# Meeting lysines and grease on one small surface

Some protein surfaces ask a binder for two kinds of chemistry at once. This one offers lysines, which are long, mobile and positively charged, right beside a patch of leucine, isoleucine and tyrosine that would rather be covered by something greasy. A binder has to answer the charges without spoiling the oily contacts, and its loops have to hold a shape that does both.

The target is UPF0235 protein HVN35_01075 from Methanobacteriaceae, and the sequence here may be one domain of it. The binder is a nanobody, a single antibody domain that reaches its target mainly through three loops, CDR1, CDR2 and CDR3. Every structure and every binding call below is computed, not measured, so whether any of these designs really binds is unknown.

Target sequence: MNRVQSTAKGITVNIEVSPNSSKFQITGYNQWRQTLEVKIKAPPSKGKANKEIMKEFSKLTGYETEIVSGHKSRRKTLRINGITEQSFVNILKKLKIDL

Starting nanobody: QVQLQESGGGLVQAGGSLRLSCAASEHLDDYLVLGWFRQAPGKEREFVAAILWGLGNTYYADSVKGRFTISRDNAKRTQYLQMSSLKPEDTAVYYCAARLGYVEDFRPERYAYWGQGTQVTVSS

Folding the sequences together gives this model.
């Protein structure tokens, strides 16, 4: 029962970012582009936007989040280290987002 | 960084009730998961109940379902554990705890912030 997973696997997720919002919010999933739609507070400065994204996804999941591609693009790929796909899907369901 | 302080522990007769409180020192991030763990002498710390601070969803260990209720008051930065129909087996030190993230993983090692603990003793 208390066995630790011997190997932690992360997931990757594609997101599309809209800056300059009043709050951080995952607002939906685009089935055609297969991206999560994400509003962030930061201005379009790429350093500030990326920092907010990594912080907010790390807080939401409890796992470290990195941007692995799209650092200068509104479309980015994140890696969330150590979380299972099912756990991430369950979190999104709590936010009323279906993949 | 978040400091947690428990209150409400004590001695109670079997079948009785107690309410534990856990106050936080500062504003709580909506993504926090608050909870209670307990540890009886000679046993490992075990999960009792959890509540998602922002969303309000609740979770319970099977051993306490139907007897214990976790709740929260956001304005007071406080969570509560209402314990009813107490049994001698509920005797333990109860710890308030918190972690970030909505993942459903209630192992103690996932929790970053811990209170000092409050003793609950249920006598026959």
């Amino acid at each position: 029962m208390n066995r630790v997973q011997s190997t932690a696997k992360g997931i990757t997720v594609n997101i599309e970012v809209s800056p300059n919002s009043s709050k951080f919010q995952i607002t939906g999933y685009n089935q055609w582009r297969q991206t999560l739609e994400v509003k962030i507070k930061a201005p379009p400065s790429k350093g500030k936007a990326n920092k907010e994204i990594m912080k907010e996804f790390s807080k939401l999941t409890g796992y470290e989040t990195e941007i692995v591609s799209g650092h200068k693009s509104r479309r980015k790929t994140l890696r969330i280290n150590g979380i299972t796909e099912q756990s991430f899907v369950n979190i999104l369901k709590k936010l009323k987002i279906d993949l | 960084q978040v400091q947690l302080q428990e209150s409400g522990g004590g001695l109670v007769q079997a079948g009785g009730s107690l309410r534990l409180s856990c106050a936080a020192s500062e504003h709580l991030d909506d993504y926090l998961v608050l909870g209670w763990f307990r540890q009886a002498p000679g046993k490992e710390r075990e999960f009792v109940a959890a509540i998602l601070w922002g969303l309000g969803n609740t979770y319970y260990a099977d051993s306490v379902k139907g007897r214990f209720t976790i709740s929260r008051d956001n304005a007071k930065r406080t969570q509560y554990l209402q314990m009813s129909s107490l049994k001698p087996e509920d005797t333990a030190v109860y710890y308030c705890a918190a972690r970030l993230g909505y993942v459903e993983d209630f192992r103690p090692e996932r929790y970053a912030y811990w209170g000092q603990g409050t003793q609950v003793t249920v006598s026959s």

Numbering simply runs along each chain as shown. In the starting model, the binder's D29 and Y31 (CDR1) meet the target's K59, and Y31 also covers L60. L52 and L55 (CDR2) lie against K94. In CDR3, L100 and G101 meet K59, Y102 covers L60 and I91, V103 and R110 reach Y63, and E104 pairs with K94.

## CDR1 and the edge of CDR2

Assuming the L32->I variant were built, would it beat the starting design at binding the target? L32 sits in CDR1 but has no lasting contact with the target. Probably not; it is predicted to fall far short. The model no longer settles on a docked arrangement. The contacts don't explain why so mild a replacement costs so much.

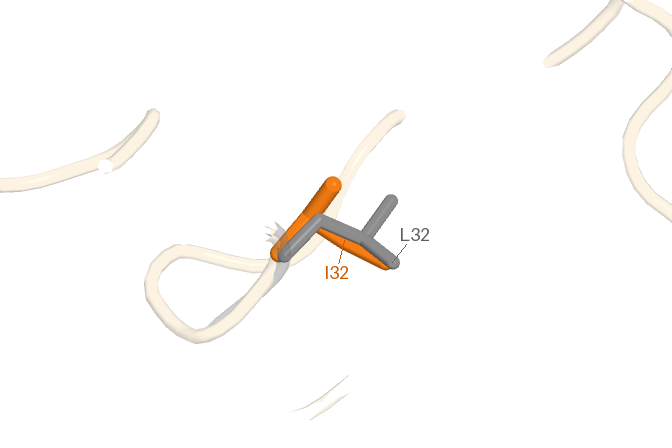
L32->I laid onto the earlier pose, old side chain gray and new one orange; the target's residues, blue in these close-ups, are all too far away to be drawn. Here and below, any dashes link polar atoms that lie close in one sampled model; the description keeps to bonds found in a majority of the models.

Does combining Y31->R, L100->F and R110->Y confer improved recognition? Y31 covers the target's K59 and L60, L100 rests on K59, and R110 reaches Y63 and hydrogen-bonds to the backbone of G62. No, predicted recognition worsens badly, and no reliable docked arrangement remains. One likely contributor is R31, which would bring a positive charge close to positive K59, though three replacements together can't be told apart.

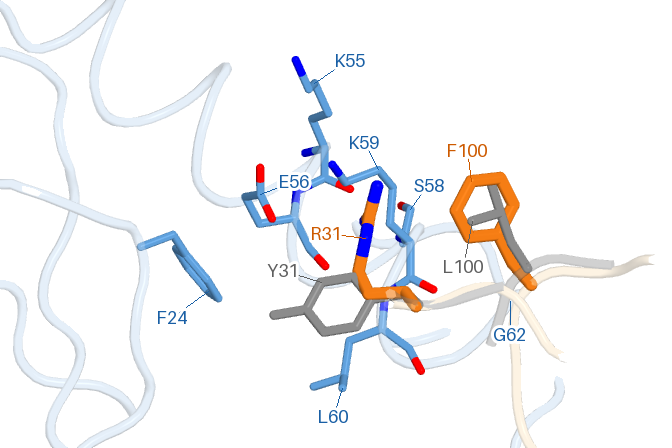
Y31->R and L100->F laid onto the earlier pose, near the target's K59, L60 and F24.

Should Y59->P be avoided? Y59 belongs to CDR2 and only brushes the target's K94. Yes, predicted binding drops sharply, and the model loses its hold on the docked arrangement. With so little contact at stake, the cause may lie within the binder: proline restricts the backbone, which could disturb the loop.

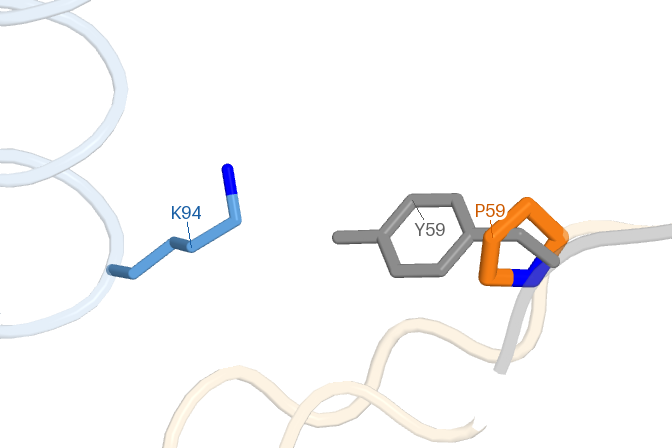
Y59->P laid onto the earlier pose, with the target's K94.

## CDR3 over the greasy patch

Say we engineer Y31->I, L52->G and Y102->Q into the binder together. Gain, loss, or no real change? Y31 covers K59 and L60, L52 lies along K94, and Y102 covers L60 and I91 while its backbone hydrogen-bonds to L60. A large loss, according to the model, with no dependable placement on the target. Q102 probably hurts, since it sets a polar side chain against two greasy residues, but the other two replacements may share the blame.

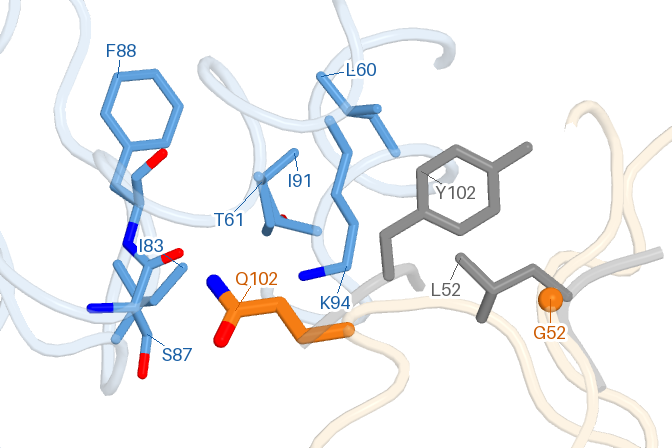
Y102->Q and L52->G laid onto the earlier pose, near the target's L60, I91 and K94.

What is the effect of R107->H on binding? R107 is in CDR3, yet it makes no lasting contact with the target. Strongly negative, by prediction: the docked arrangement is lost. Nothing in the contacts accounts for it. Like L32, this is a position whose importance can't be read off the interface.

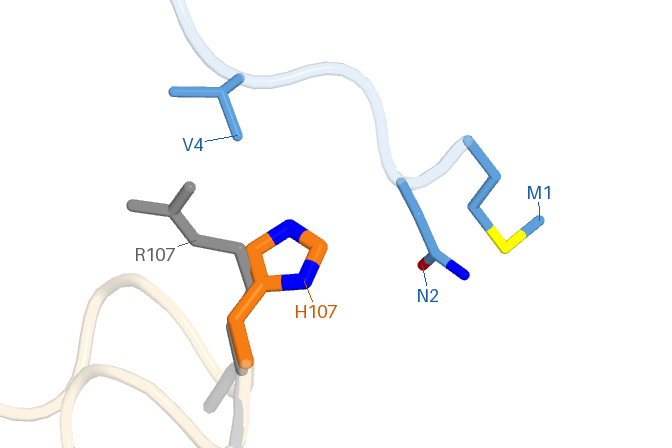
R107->H laid onto the earlier pose, with the target's M1, N2 and V4 nearby.

Would an R110->N variant outdo the best design so far, which is still the starting one? R110's side chain hydrogen-bonds to the backbone of G62 and lies against Y63. Probably not; it is expected to fall far behind. N110 makes no lasting contact with the target at all. Asparagine is shorter than arginine and uncharged, so it likely cannot reach what R110 reached.

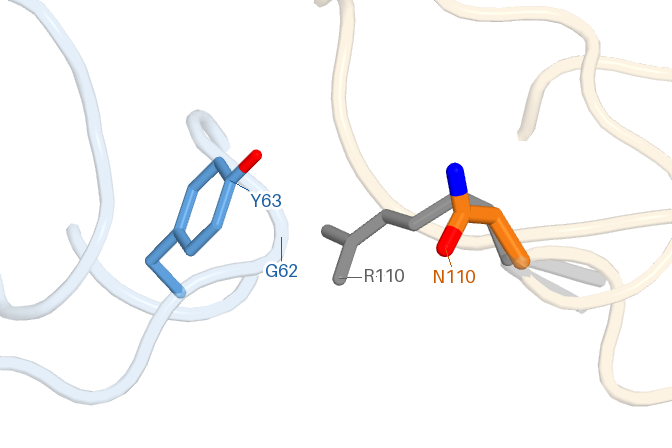
R110->N beside the target's G62 and Y63.

Is recognition improved by V103->H, R107->W and R110->Y together? V103 touches Y63, R107 touches nothing on the target, and R110 holds G62 and Y63. No, it is predicted to be much worse, with no trustworthy docked arrangement. Two of the three contacts with this corner are altered at once, and H103 is more polar than the valine it replaces. Which replacement matters most stays open.

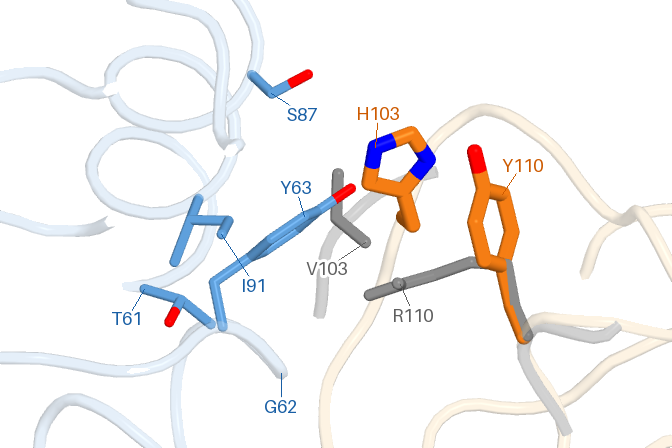
V103->H and R110->Y laid onto the earlier pose, near the target's G62, Y63 and I91.

Should V103->W be avoided? Here the valine against Y63 is the only residue to change. Yes, modelled binding drops heavily, and the binder loses its predicted seat. Tryptophan is greasy, so polarity is not the problem; its much greater bulk probably is.

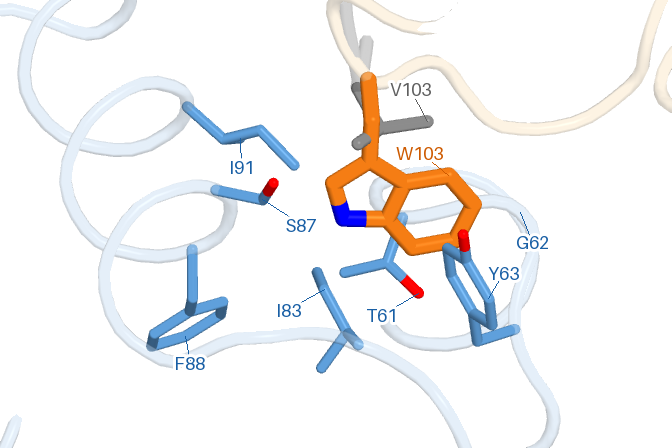
V103->W laid onto the earlier pose, near the target's Y63, I83 and I91.

Say Y102->L goes in alone. Gain, loss, or no real change? Y102 covers L60 and I91, and its backbone hydrogen-bonds to L60. A gain, the model predicts, and L102 is carried forward. The new leucine covers the same two residues and keeps the same backbone bond. The likely benefit is a purely greasy side chain facing greasy partners, without tyrosine's hydroxyl.

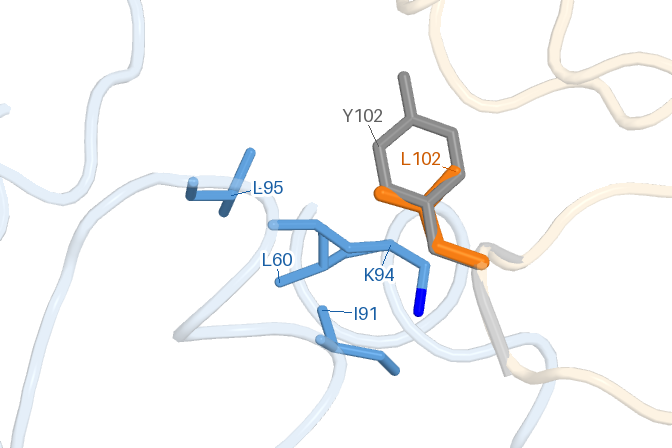
Y102->L against the target's L60 and I91, with K94 and L95 nearby.

What do Y31->I, L102->G and R110->S do to binding? Y31 covers K59 and L60, the new L102 covers L60 and I91, and R110 holds G62 and Y63. Strongly negative, by prediction; the docked arrangement dissolves. Glycine has no side chain to lay over L60 and I91, which probably contributes, though the other two changes are not separated from it.

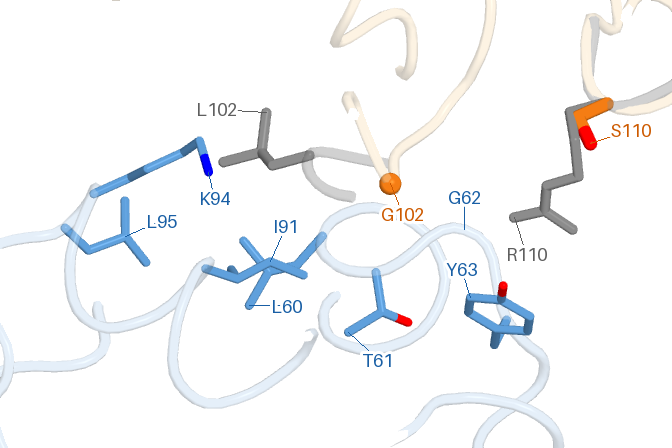
L102->G and R110->S laid onto the earlier pose, near the target's L60, I91, G62 and Y63.

## Charges and the K59 side

If Y31->I, L55->F and R110->D were built into the best design so far, would the result beat it? Y31 covers K59 and L60, L55 lies against K94, and R110 reaches G62 and Y63. Probably not; it is predicted to do far worse, with no settled placement. R110->D swaps a long positive side chain for a short negative one, a plausible source of trouble, but this variant can't single it out.

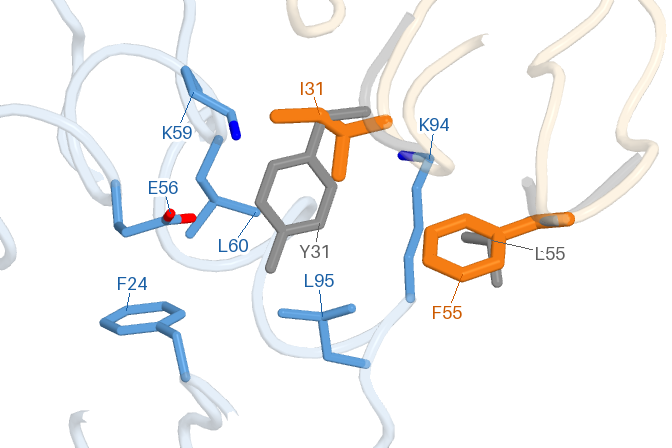
Y31->I and L55->F laid onto the earlier pose, near the target's K59, L60 and K94.

Does changing L100->G and G101->N confer improved recognition? L100 rests on K59, and the backbone of G101 hydrogen-bonds to K59. No, predicted recognition falls steeply, and the model finds no dependable pose. G100 gives up the side chain that covered K59, while N101 adds one where there was none. Either could matter.

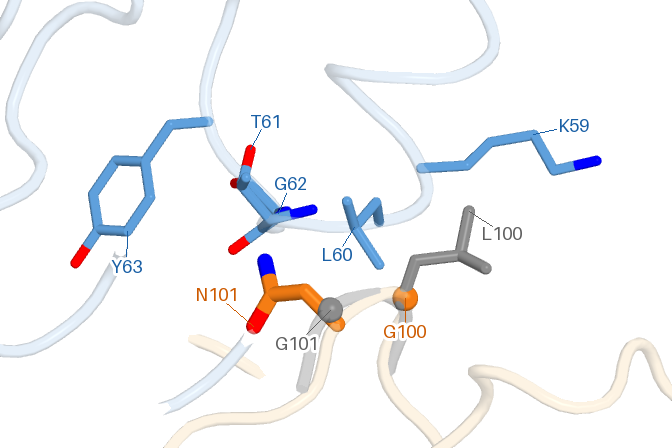
L100->G and G101->N laid onto the earlier pose, near the target's K59 and L60.

Should V103->I paired with E104->L be avoided? In the best design so far V103 touches Y63 and I83, and E104 forms a salt bridge with K94. As a pair, yes: binding is predicted to drop sharply, with no convincing docked arrangement. The suspect is L104, which has no negative charge to offer K94. The pair leaves V103->I on its own untested.

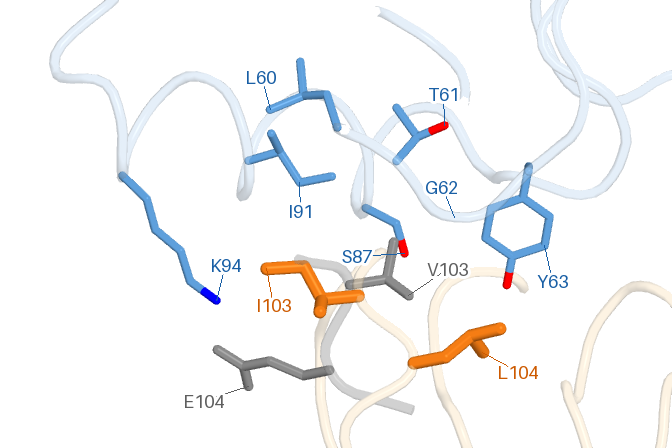
V103->I and E104->L near the target's Y63, I91 and K94.

Say D29->Q is introduced alone. Gain, loss, or no real change? D29 forms a salt bridge with K59. A loss, by prediction, though a milder one than those before it. Q29 only grazes K59. Glutamine is polar but uncharged, so the salt bridge goes, and that is the likely cost.

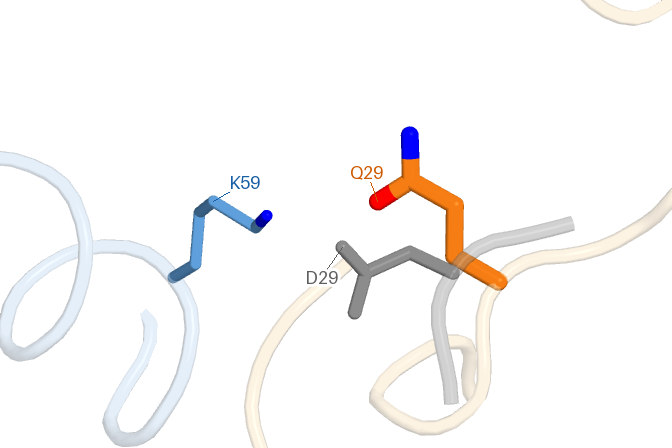
D29->Q beside the target's K59.

What is the effect of G101->S? G101 meets K59 through a backbone hydrogen bond. Strongly negative, the model suggests, and the docked arrangement is lost. Serine is small, but it is still more than glycine's bare hydrogen, and it makes the backbone less flexible. This tight turn toward K59 probably tolerates neither well.

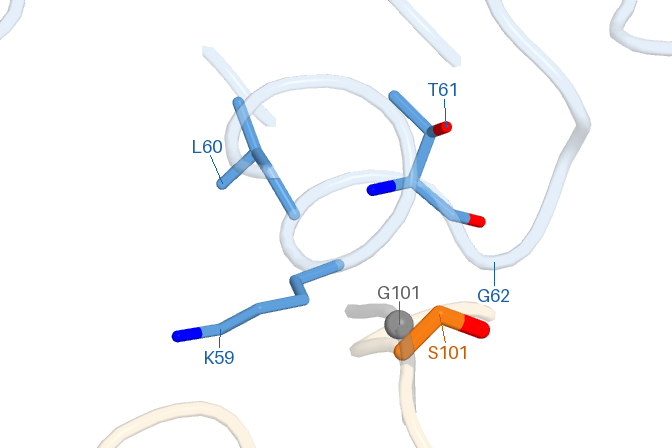
G101->S laid onto the earlier pose, near the target's K59 and L60.

Would a variant with Y31->F, L34->M and A112->S beat the best design so far? Y31 covers K59 and L60; L34 in CDR1 and A112 in CDR3 have no lasting contact with the target. Most likely, yes, and all three replacements are carried forward. F31 still covers K59 and L60 and now touches F24 as well, while M34 and S112 remain out of contact. Keeping the aromatic ring while losing the hydroxyl plausibly suits this greasy spot, but the three changes are not separated.

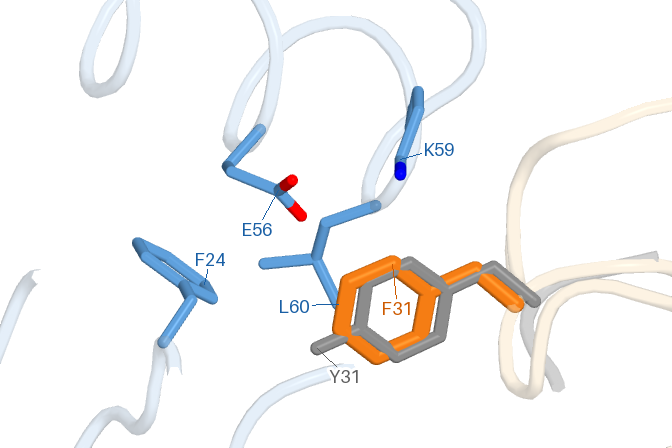
Y31->F near the target's F24, K59 and L60.

## Where all three loops meet the target

Do F31->V, L55->I and V103->T together sharpen recognition? F31 covers F24, K59 and L60; L55 lies against K94; V103 touches Y63, I83 and I91. No, recognition is predicted to be far poorer, with no reliable placement. V31 stays greasy but gives up the aromatic ring, a likely weakness, and the other two replacements may add to it.

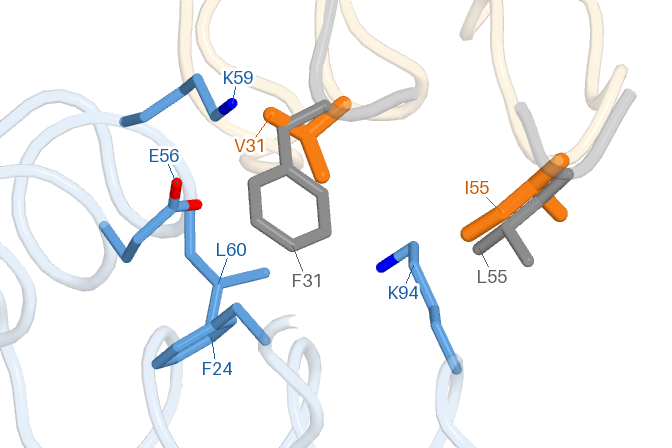
F31->V and L55->I near the target's F24, K59, L60 and K94.

Is the combination of D29->G, F31->G and E104->D one to avoid? D29 pairs with K59, F31 covers F24, K59 and L60, and E104 pairs with K94. Yes, predicted binding collapses along with the docked arrangement. The two glycines remove a charge and a ring from the K59 side. D104 keeps its negative charge but is shorter than glutamate, so its own share is unclear.

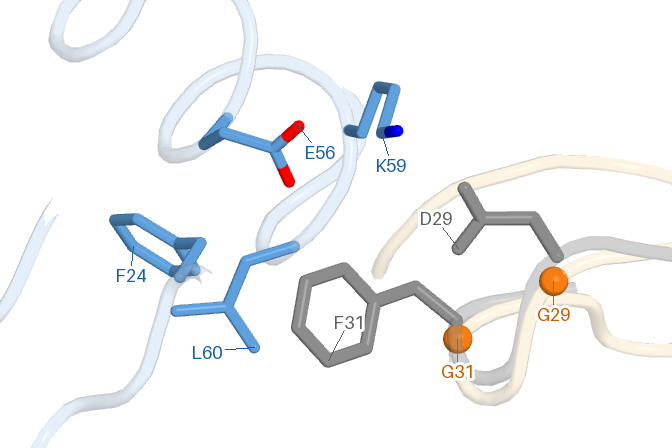
D29->G and F31->G laid onto the earlier pose, near the target's F24, K59 and L60.

Say we put L32->T and V103->I into the best design so far. Gain, loss, or no real change? L32 makes no lasting contact with the target, while V103 touches Y63, I83 and I91. A gain, by prediction, and both replacements are kept. Yet the contacts don't explain it. T32 stays out of contact, I103 holds steadily only to Y63, R110 loses its bond to the backbone of G62, and D29 now sits near the like-charged E56. Isoleucine's extra greasy bulk may help, but neither replacement is tested alone.

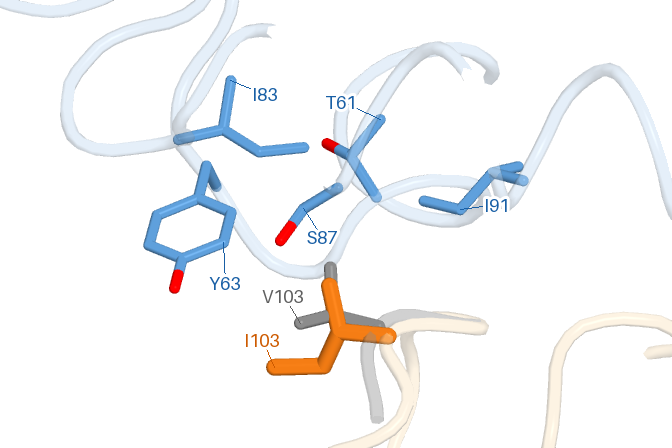
V103->I near the target's Y63, I83 and I91.

## The overall best and what this target wants

The last variant is the overall best, and it is predicted to bind far better than the starting design. It carries Y31->F, L32->T, L34->M, Y102->L, V103->I and A112->S.

Final nanobody: QVQLQESGGGLVQAGGSLRLSCAASEHLDDFTVMGWFRQAPGKEREFVAAILWGLGNTYYADSVKGRFTISRDNAKRTQYLQMSSLKPEDTAVYYCAARLGLIEDFRPERYSYWGQGTQVTVSS

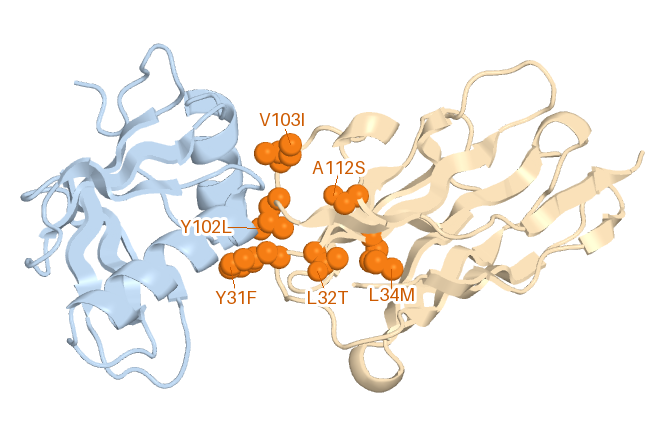
The whole final complex, target pale blue and binder pale orange, with the side chains that differ from the start as orange spheres.

The predictions favor a negative charge for each lysine. D29 answers K59, and replacing it alone with neutral glutamine weakens predicted binding. E104 answers K94; both replacements there fail, but always in company, so its importance is likely rather than shown.

Between the lysines, they favor grease of the right shape. Position 102 wants a greasy side chain over L60 and I91, and leucine improves on tyrosine in a direct test. Position 31 seems to want an aromatic ring: phenylalanine appears in an improved variant, while arginine, isoleucine, valine and glycine appear only in failures, all in combinations. Position 103 suits a mid-sized aliphatic side chain beside Y63. Tryptophan fails there alone, and histidine and threonine fail in company.

G101 is best left as glycine, since even serine is predicted to be ruinous. R110 is best left as arginine: asparagine fails alone, and tyrosine, serine and aspartate fail in groups. The leucines at 52, 55 and 100 cover the lysines' side chains, and no variant that changes them does well, though none changes one alone.

Finally, being out of contact doesn't make a residue free to change. L32->I and R107->H are both predicted to be very costly with no contact to explain it, and yet threonine at 32 is accepted alongside V103->I. Such positions are worth testing one at a time.